Substitutions in an antibody Fv designed against phosphoglycolate phosphatase

The starting design was an antibody Fv modelled against a bacterial phosphoglycolate phosphatase, with both chains resting on a surface of helices and loops. All structures and binding effects described here were predicted by computation, and none was measured in a laboratory.

Target: MLKNILFDFDGVILDSMPIRDFGFREIFKKFPQEQVEKLIEFHRKNGGLSRFVKIKYFFEEIRGEKISEEKILEIANTFSQIMKNELANKKYLIGQTLEFLKESNHNLHIVSGSEEKELQFLCEQLEISHLFISIHGSPTPKGKLVAELIEKQKYKKAETILIGDSINDYEASFENGIEFYGYNNSELQKFKYLTSFDPIWKLS

Starting design: VH: QVQLVQSGAEVKKPGSSVKVSCKASGGSLRGYAIGWVRQAPGQGLEWMGVILPIFGMADYPQRFQGRVTITADESTATAYMELRSLRSDDTAVYYCARGSLYGDDGIAYDYWGQGTLVTVSS VL: DIQMTQSPSSLSASVGDRVTITCRASDMEGYYHNWYQHKPGEAPKLLIYSIDYLETGVPSRFSGSGSGTDFTLTINNLQPEDFATYYCQQQGYFTSSFGGGTKVEIK

Modelled complex:
Amino acid sequence: MLKNILFDFDGVILDSMPIRDFGFREIFKKFPQEQVEKLIEFHRKNGGLSRFVKIKYFFEEIRGEKISEEKILEIANTFSQIMKNELANKKYLIGQTLEFLKESNHNLHIVSGSEEKELQFLCEQLEISHLFISIHGSPTPKGKLVAELIEKQKYKKAETILIGDSINDYEASFENGIEFYGYNNSELQKFKYLTSFDPIWKLS
Amino acid sequence: QVQLVQSGAEVKKPGSSVKVSCKASGGSLRGYAIGWVRQAPGQGLEWMGVILPIFGMADYPQRFQGRVTITADESTATAYMELRSLRSDDTAVYYCARGSLYGDDGIAYDYWGQGTLVTVSS
Amino acid sequence: DIQMTQSPSSLSASVGDRVTITCRASDMEGYYHNWYQHKPGEAPKLLIYSIDYLETGVPSRFSGSGSGTDFTLTINNLQPEDFATYYCQQQGYFTSSFGGGTKVEIK
Repeated sequence: MLKNILFDFDGVILDSMPIRDFGFREIFKKFPQEQVEKLIEFHRKNGGLSRFVKIKYFFEEIRGEKISEEKILEIANTFSQIMKNELANKKYLIGQTLEFLKESNHNLHIVSGSEEKELQFLCEQLEISHLFISIHGSPTPKGKLVAELIEKQKYKKAETILIGDSINDYEASFENGIEFYGYNNSELQKFKYLTSFDPIWKLS
Repeated sequence: QVQLVQSGAEVKKPGSSVKVSCKASGGSLRGYAIGWVRQAPGQGLEWMGVILPIFGMADYPQRFQGRVTITADESTATAYMELRSLRSDDTAVYYCARGSLYGDDGIAYDYWGQGTLVTVSS
Repeated sequence: DIQMTQSPSSLSASVGDRVTITCRASDMEGYYHNWYQHKPGEAPKLLIYSIDYLETGVPSRFSGSGSGTDFTLTINNLQPEDFATYYCQQQGYFTSSFGGGTKVEIK
């Protein structure tokens, strides 16, 4: 009997991909368009990797030039400001996910690669914090977040699932011996995969 | 559970080179950075550099720039550290360590290989 | 390269003591600090990441604190298994530097 559901945030609760695409295009708008589009392709294939890795990739792999740690931090802070201004719009909440969250009697948690304080603030601005028992993010890696959550709550692994849109979510599930369901990413259809929440209701 | 398994101990002559391997068993290198750290007898830990296997590039501290090459083969989940122009003060235990590239914060090395003793003597 | 000054280089303590180890980094705003434990014959072990987050399985008697360039590891109620060498690490997103280490010895 399913009791506990861990959710990734981006791509599962909030449709943040268009906003992230915009953010990367905006901070790199002075660079050749073909280079920025290569970054967008990398970003879409690697949704779980930090923005710092993606910025490093842009300069060092796509452009072939070294970038200092200080400059990466500066650019990442600019990206965060752009994202903060755009992400707090309720229109980006994924409607069928939101409806499930509002009707669910499960124990609901967020486990995300996003910085925890920023994530908690964003969820408050989106007025969805009250739907979750807890909201977790970086710097703790997702696999450890899941492990710590299960232990703290004394959850049974057989009653707990993780729903995510990236391979990082699958890896966190596998490391912890809980079932994974892919969502909103066709490359995850090789795993158990949701196109709606009807299957989750049947597990209850 | 991921294990980092390093190649065995080596004895080298001054002026030669050494290449230490670090294989991630039970896992992939894709979402992780692999760092290299050494400890000479009676000394502290010394960071030698890092590679992101998803990239083709590594970063090194200035004192190792030009003497060390760190590489990775994602298909075999193996990283390598080559130290050239060996001197007697390069005698040390060499560790590989991994840190996650997921999330918004810096890398912390949460899992370490068993270490590889490299002895440089004439 | 990042430079780290860790003090003291060694200290003697008894079981039950409170031990404080400090680390000063170059002025690297926005960087994170980690702490590692290293015992002879073993690989280093992550204790604290990002200033004050405990790694899984690390006892709550360990704590980290600090800001700017000054960082502290505190061990309360020192136990026999805590006699080891401790290293601070300043971590950028990719590059790193370790402090010189603090050997904690039984008095």

The prefixes H: and L: mark the binder's heavy and light chains, and unprefixed residues belong to the target. Numbering is sequential along each chain and follows no antibody scheme.

CDR-H2 and CDR-L3 lay against a helical face that included F52, V53, K56 and E69, with H:D59 pairing with K56 and K66. CDR-H3 ran along G48 to R51 and reached S138 and P139. CDR-L2 and the framework residue L:Y49 met P139, T140, K144 and E148. Each variant was made from, and compared with, the best design so far, termed the parent sequence.

(1) Against the target, the H:M57->G, L:Y93->N variant was predicted to perform on par with the parent sequence, which was retained. Glycine gave up most of the methionine's contact with E60. In CDR-L3, asparagine kept the contact with F52 and added hydrogen bonds to E69. The two effects may have cancelled, or each may have been small.

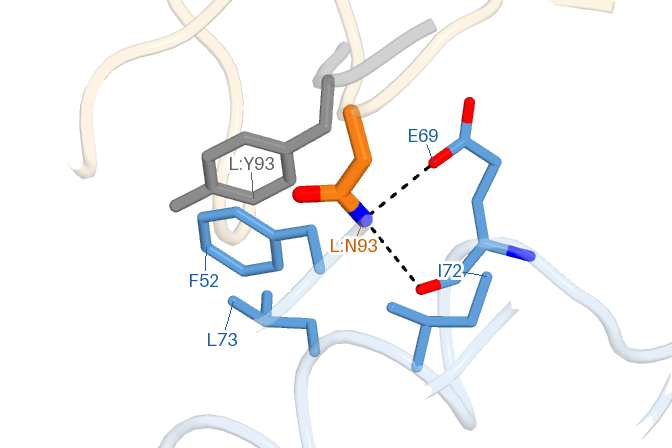
L:Y93->N, with the old side chain in gray, the new one in orange and target residues F52, E69, I72 and L73 in blue. Each close-up shows one of several predicted models, with close polar atoms joined by dashes; the discussion ignores those that don't recur across predictions.

(2) In silico, the affinity of the H:D59->F, L:T56->V variant declined sharply relative to the parent sequence. In CDR-H2, phenylalanine lay against K56 but could not replace the aspartate's salt bridges to K56 and K66. In CDR-L2, valine exchanged a hydrogen bond to E148 for contact with K144. The lost charge pairs were a plausible cause, although this variant did not separate the substitutions.

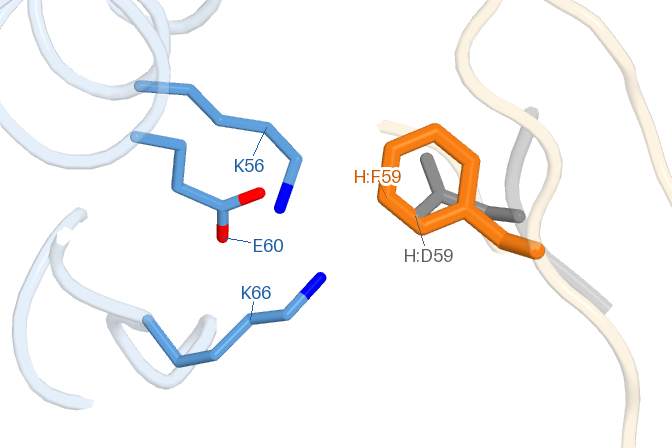
H:D59->F beside target residues K56, E60 and K66.

(3) Predicted binding by the H:I107->N variant surpassed that of the parent sequence, and the substitution was carried forward. Neither residue at this CDR-H3 position touched the target consistently. Elsewhere, H:Y32 gained a hydrogen bond to E171 and H:D110 lost its salt bridge to K144. The polar side chain may have altered how the loop settled, but direct contacts did not explain the gain.

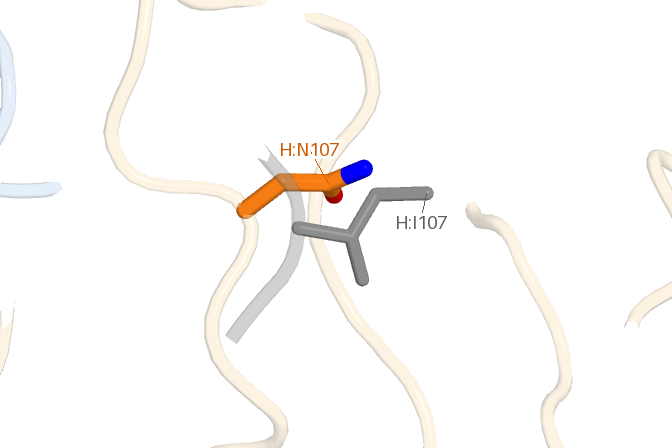
H:I107->N, with no target residue near enough to be drawn.

(4) For H:D59->Y, the predicted result was a large setback. Like phenylalanine, tyrosine rested on K56 and forfeited both salt bridges, and some contacts of H:Y32 and H:D104 also disappeared. This single substitution suggested that a carboxylate between K56 and K66 was worth much more than aromatic packing, despite the like charge of nearby E60.

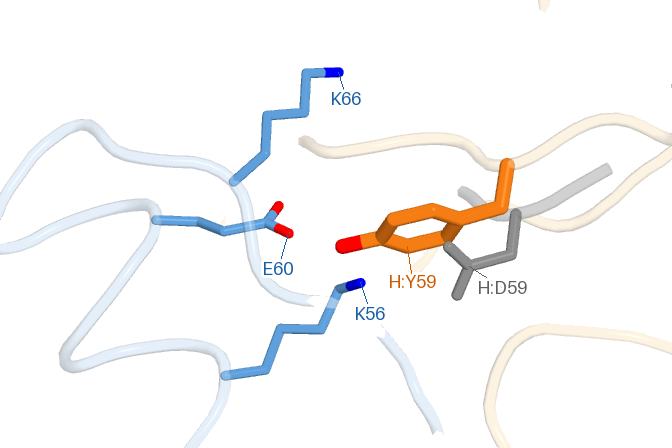
H:D59->Y beside target residues K56, E60 and K66.

(5) Carrying L:L54->F, the binder was expected to attach less firmly than the parent sequence. This CDR-L2 position hydrogen-bonded to K144 through its backbone both before and after the substitution. The contacts therefore offered no explanation for the decline.

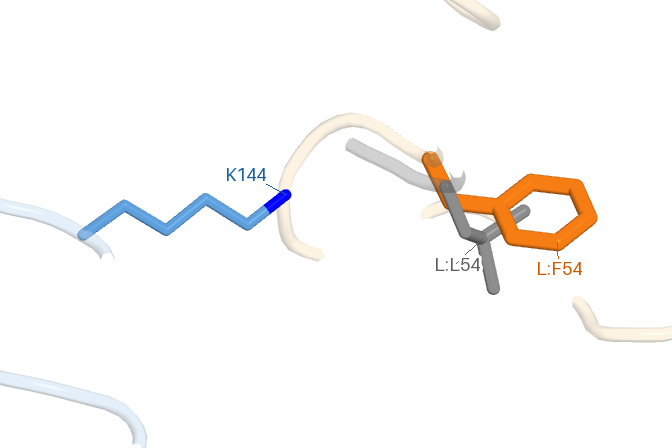
L:L54->F beside target residue K144.

(6) The H:F55->I, H:G103->D variant was predicted to perform worse against the target than the parent sequence. In CDR-H2, isoleucine stayed against V53, K56 and Y57 and traded E61 for F42. In CDR-H3, the backbone hydrogen bond at H:103 moved from S50 to G48, while the adjacent H:D104 lost its contacts with G113 and S114. Either substitution could have been responsible on this evidence alone.

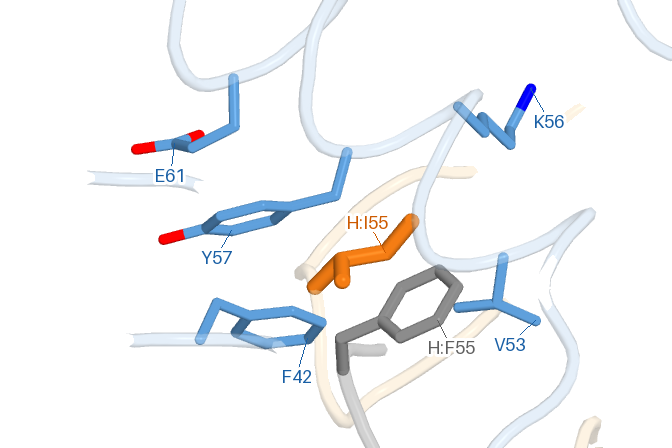
H:F55->I among target residues F42, V53, K56, Y57 and E61.

(7) The computed affinity of the H:F55->I, L:E55->D variant was on par with that of the parent sequence, and neither substitution was kept. Isoleucine made the same contacts as in variant 6. In CDR-L2, the shorter aspartate no longer packed against K144 but preserved the salt bridge, suggesting that the extra length of glutamate was dispensable.

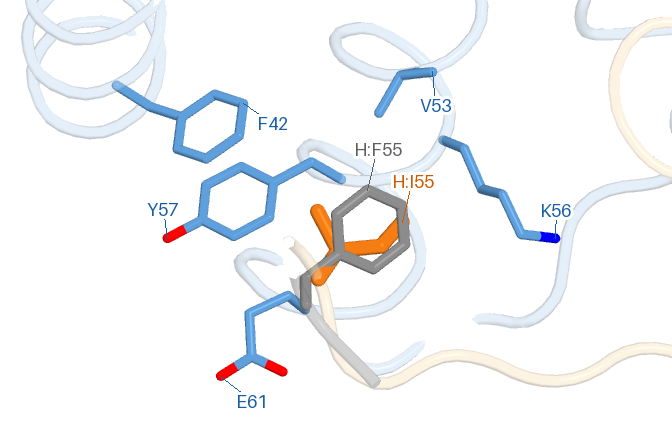
H:F55->I in variant 7, with target residues F42, V53, K56, Y57 and E61.

(8) Modelled binding with H:F55->I alone resembled that of the parent sequence, which remained unchanged. Isoleucine again covered F42, V53, K56 and Y57, so this largely nonpolar patch appeared to accept a branched side chain as readily as a ring. The comparison pointed to H:G103->D as the likely liability in variant 6, perhaps because it placed a third consecutive aspartate in a loop near E115.

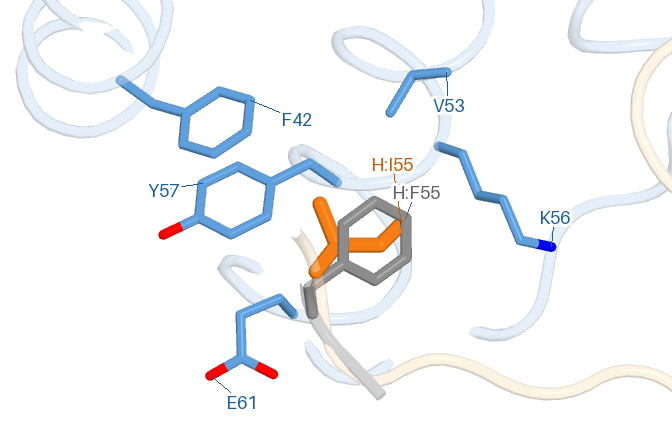
H:F55->I in variant 8, with target residues F42, V53, K56, Y57 and E61.

(9) For H:D104->Y with H:G106->F, the prediction was a setback. The CDR-H3 aspartate had formed a salt bridge with R51 and hydrogen bonds to the backbone of G113 and E115, whereas tyrosine only leaned on E115 and S138. Phenylalanine, like the glycine before it, made no lasting contact, and H:D105 lost its hold on S138 and P139. The two bulky rings probably disrupted a polar network, but their shares were unresolved.

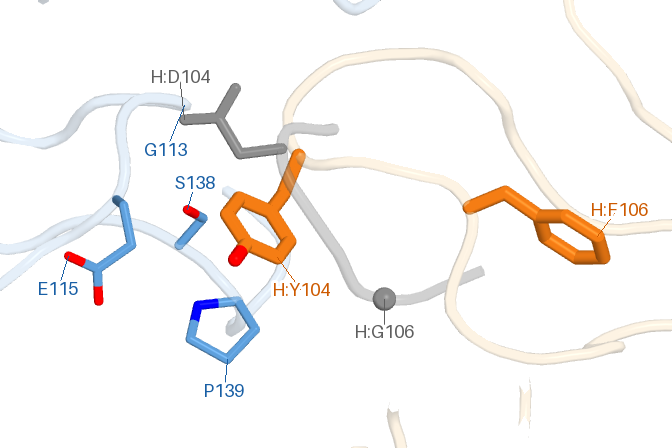
H:D104->Y and H:G106->F near target residues G113, E115, S138 and P139, with the old binder laid onto the new pose.

(10) Carrying H:M57->T, the binder was predicted to attach about as firmly as the parent sequence, which was retained. Methionine had rested on E60, while threonine only grazed K56, E60 and E61. Together with variant 1, this suggested that packing at this CDR-H2 position contributed little.

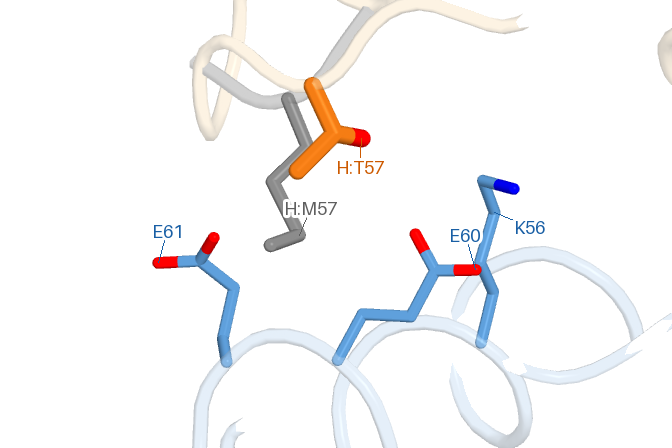
H:M57->T near target residues K56, E60 and E61.

(11) Against the target, the L:G92->K variant performed worse than the parent sequence in the model. In CDR-L3, glycine had scarcely reached E69, whereas lysine lay against it and formed a salt bridge with E70. However, the hydrogen bonds from H:Y32 to E171 and from H:D104 to G113 were lost. The new charge pair may have come at the expense of the wider fit or of glycine's backbone freedom.

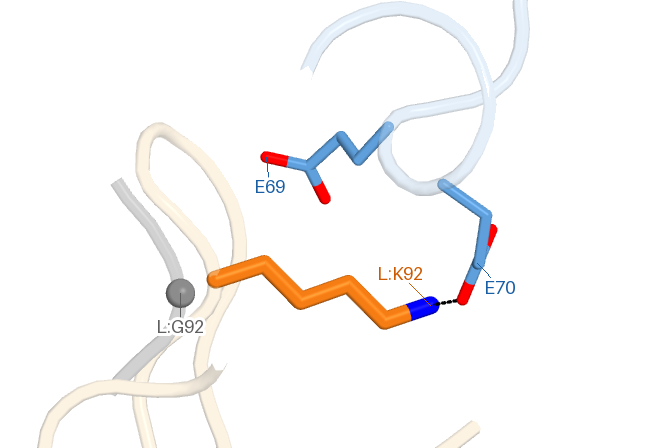
L:G92->K beside target residues E69 and E70.

(12) In silico, the affinity of the H:G106->P, H:N107->L variant declined relative to the parent sequence. Neither CDR-H3 position engaged the target before or after, but H:D104 lost its contact with S114 and its hydrogen bond to E115. Proline restricts the backbone, and leucine restored the hydrophobic character removed in variant 3, so either could have unsettled the loop.

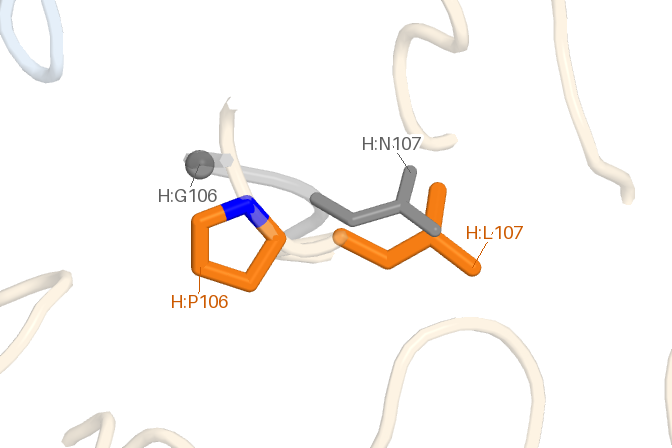
H:G106->P and H:N107->L, with the old binder laid onto the new pose and no target residue near enough to be drawn.

(13) Predicted binding by the H:D105->S, L:Y32->H variant surpassed that of the parent sequence, and both substitutions were carried forward. In CDR-H3, serine kept the hydrogen bond to S138 and the contact with P139 while removing a negative charge close to E115. Neither residue at L:32, in CDR-L1, made a stable contact. Relief of repulsion was a plausible explanation, but a contribution from the histidine could not be excluded.

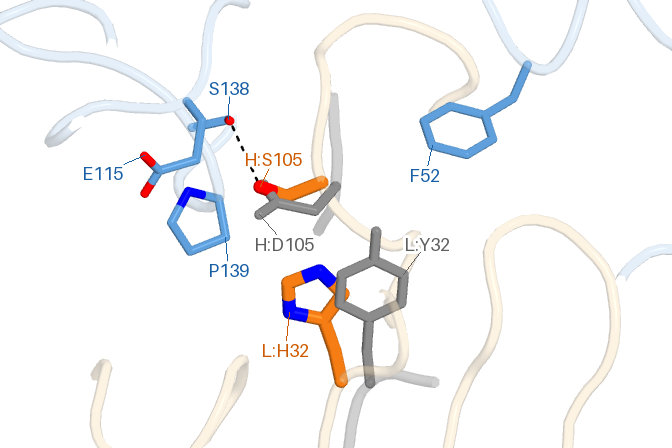
H:D105->S and L:Y32->H with target residues F52, E115, S138 and P139.

(14) For L:T56->D with L:F94->D, the computed outcome was a large setback. Position L:56 only brushed the target in either form. The CDR-L3 phenylalanine had nestled among F52, V53, K56, E69 and I72. Aspartate replaced that packing with salt bridges to K56 and K66, but sat near E60 and E69, and H:D59 lost its own bridge to K56. Lost nonpolar contact and crowded negative charge probably outweighed the new pairs, although neither substitution was tested alone.

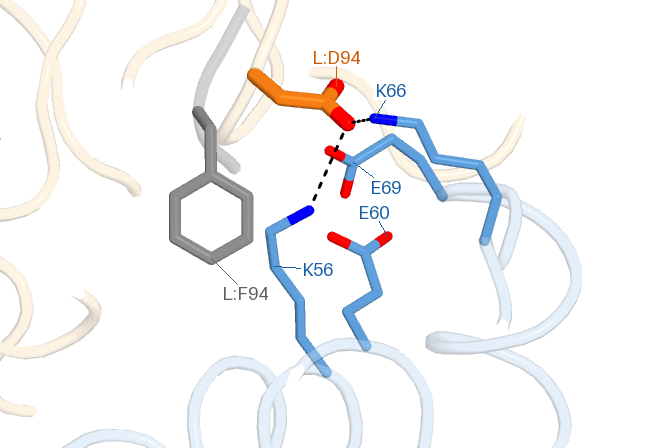
L:F94->D among target residues K56, E60, K66 and E69, with the old binder laid onto the new pose.

(15) Carrying H:G103->T, the binder was predicted to attach more firmly than the parent sequence, and the substitution was kept. Glycine had made only glancing contact with G48, S50 and G113, whereas threonine packed against S138. H:S105 gained a backbone hydrogen bond to S138 but left P139, and H:D104 gained packing on G113 but lost its hydrogen bond to E115. A small neutral side chain apparently filled space here without the charge that aspartate had brought in variant 6.

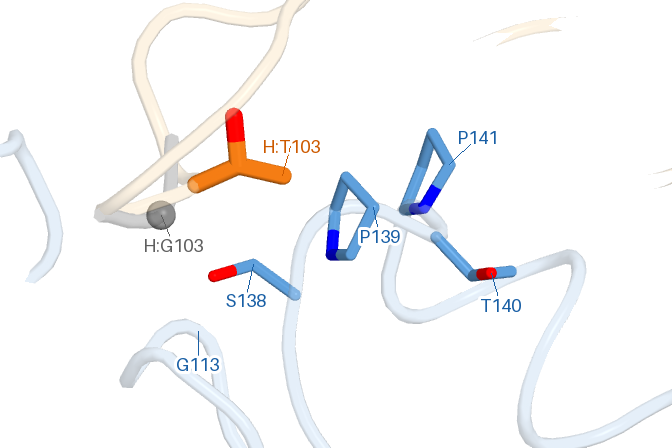
H:G103->T near target residues G113, S138, P139, T140 and P141.

Variant 15 was the best design overall. It carried H:G103->T, H:D105->S, H:I107->N and L:Y32->H, had a confidently modelled interface, and was predicted to bind far better than the starting design.

Final design: VH: QVQLVQSGAEVKKPGSSVKVSCKASGGSLRGYAIGWVRQAPGQGLEWMGVILPIFGMADYPQRFQGRVTITADESTATAYMELRSLRSDDTAVYYCARGSLYTDSGNAYDYWGQGTLVTVSS VL: DIQMTQSPSSLSASVGDRVTITCRASDMEGYHHNWYQHKPGEAPKLLIYSIDYLETGVPSRFSGSGSGTDFTLTINNLQPEDFATYYCQQQGYFTSSFGGGTKVEIK

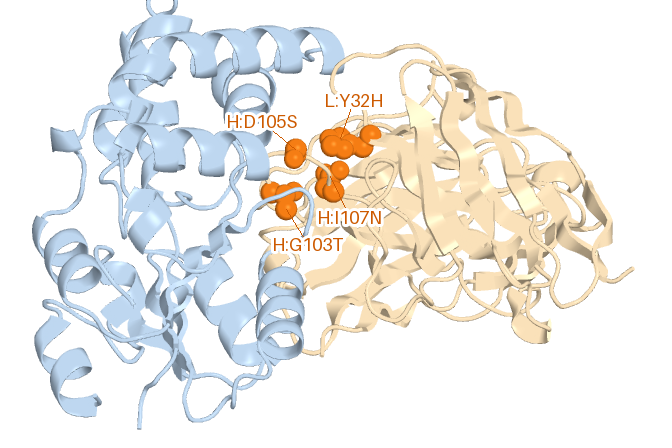
The final complex, with the target in pale blue, the binder in pale orange and the side chains that differ from the start as orange spheres.

On the target's helical face, the predictions favored an acidic residue at H:59 between K56 and K66, and a large nonpolar residue at L:94 against F52, V53 and I72. H:55 accepted phenylalanine or isoleucine, and H:57 tolerated smaller residues. At K144, either acidic side chain served at L:55. In CDR-H3, the favored arrangement was an aspartate at H:104 paired with R51, flanked by small, neutral, polar residues at H:103 and H:105 that engaged S138, and followed by glycine at H:106 and asparagine at H:107.

The predictions argued against aromatic residues at H:59, phenylalanine at L:54 and lysine at L:92. Less directly, the paired substitutions argued against aspartate at L:94, extra negative charge near E115, and bulky or rigid residues at H:104 and H:106. New salt bridges did not by themselves improve predicted binding when established packing or hydrogen bonds were lost.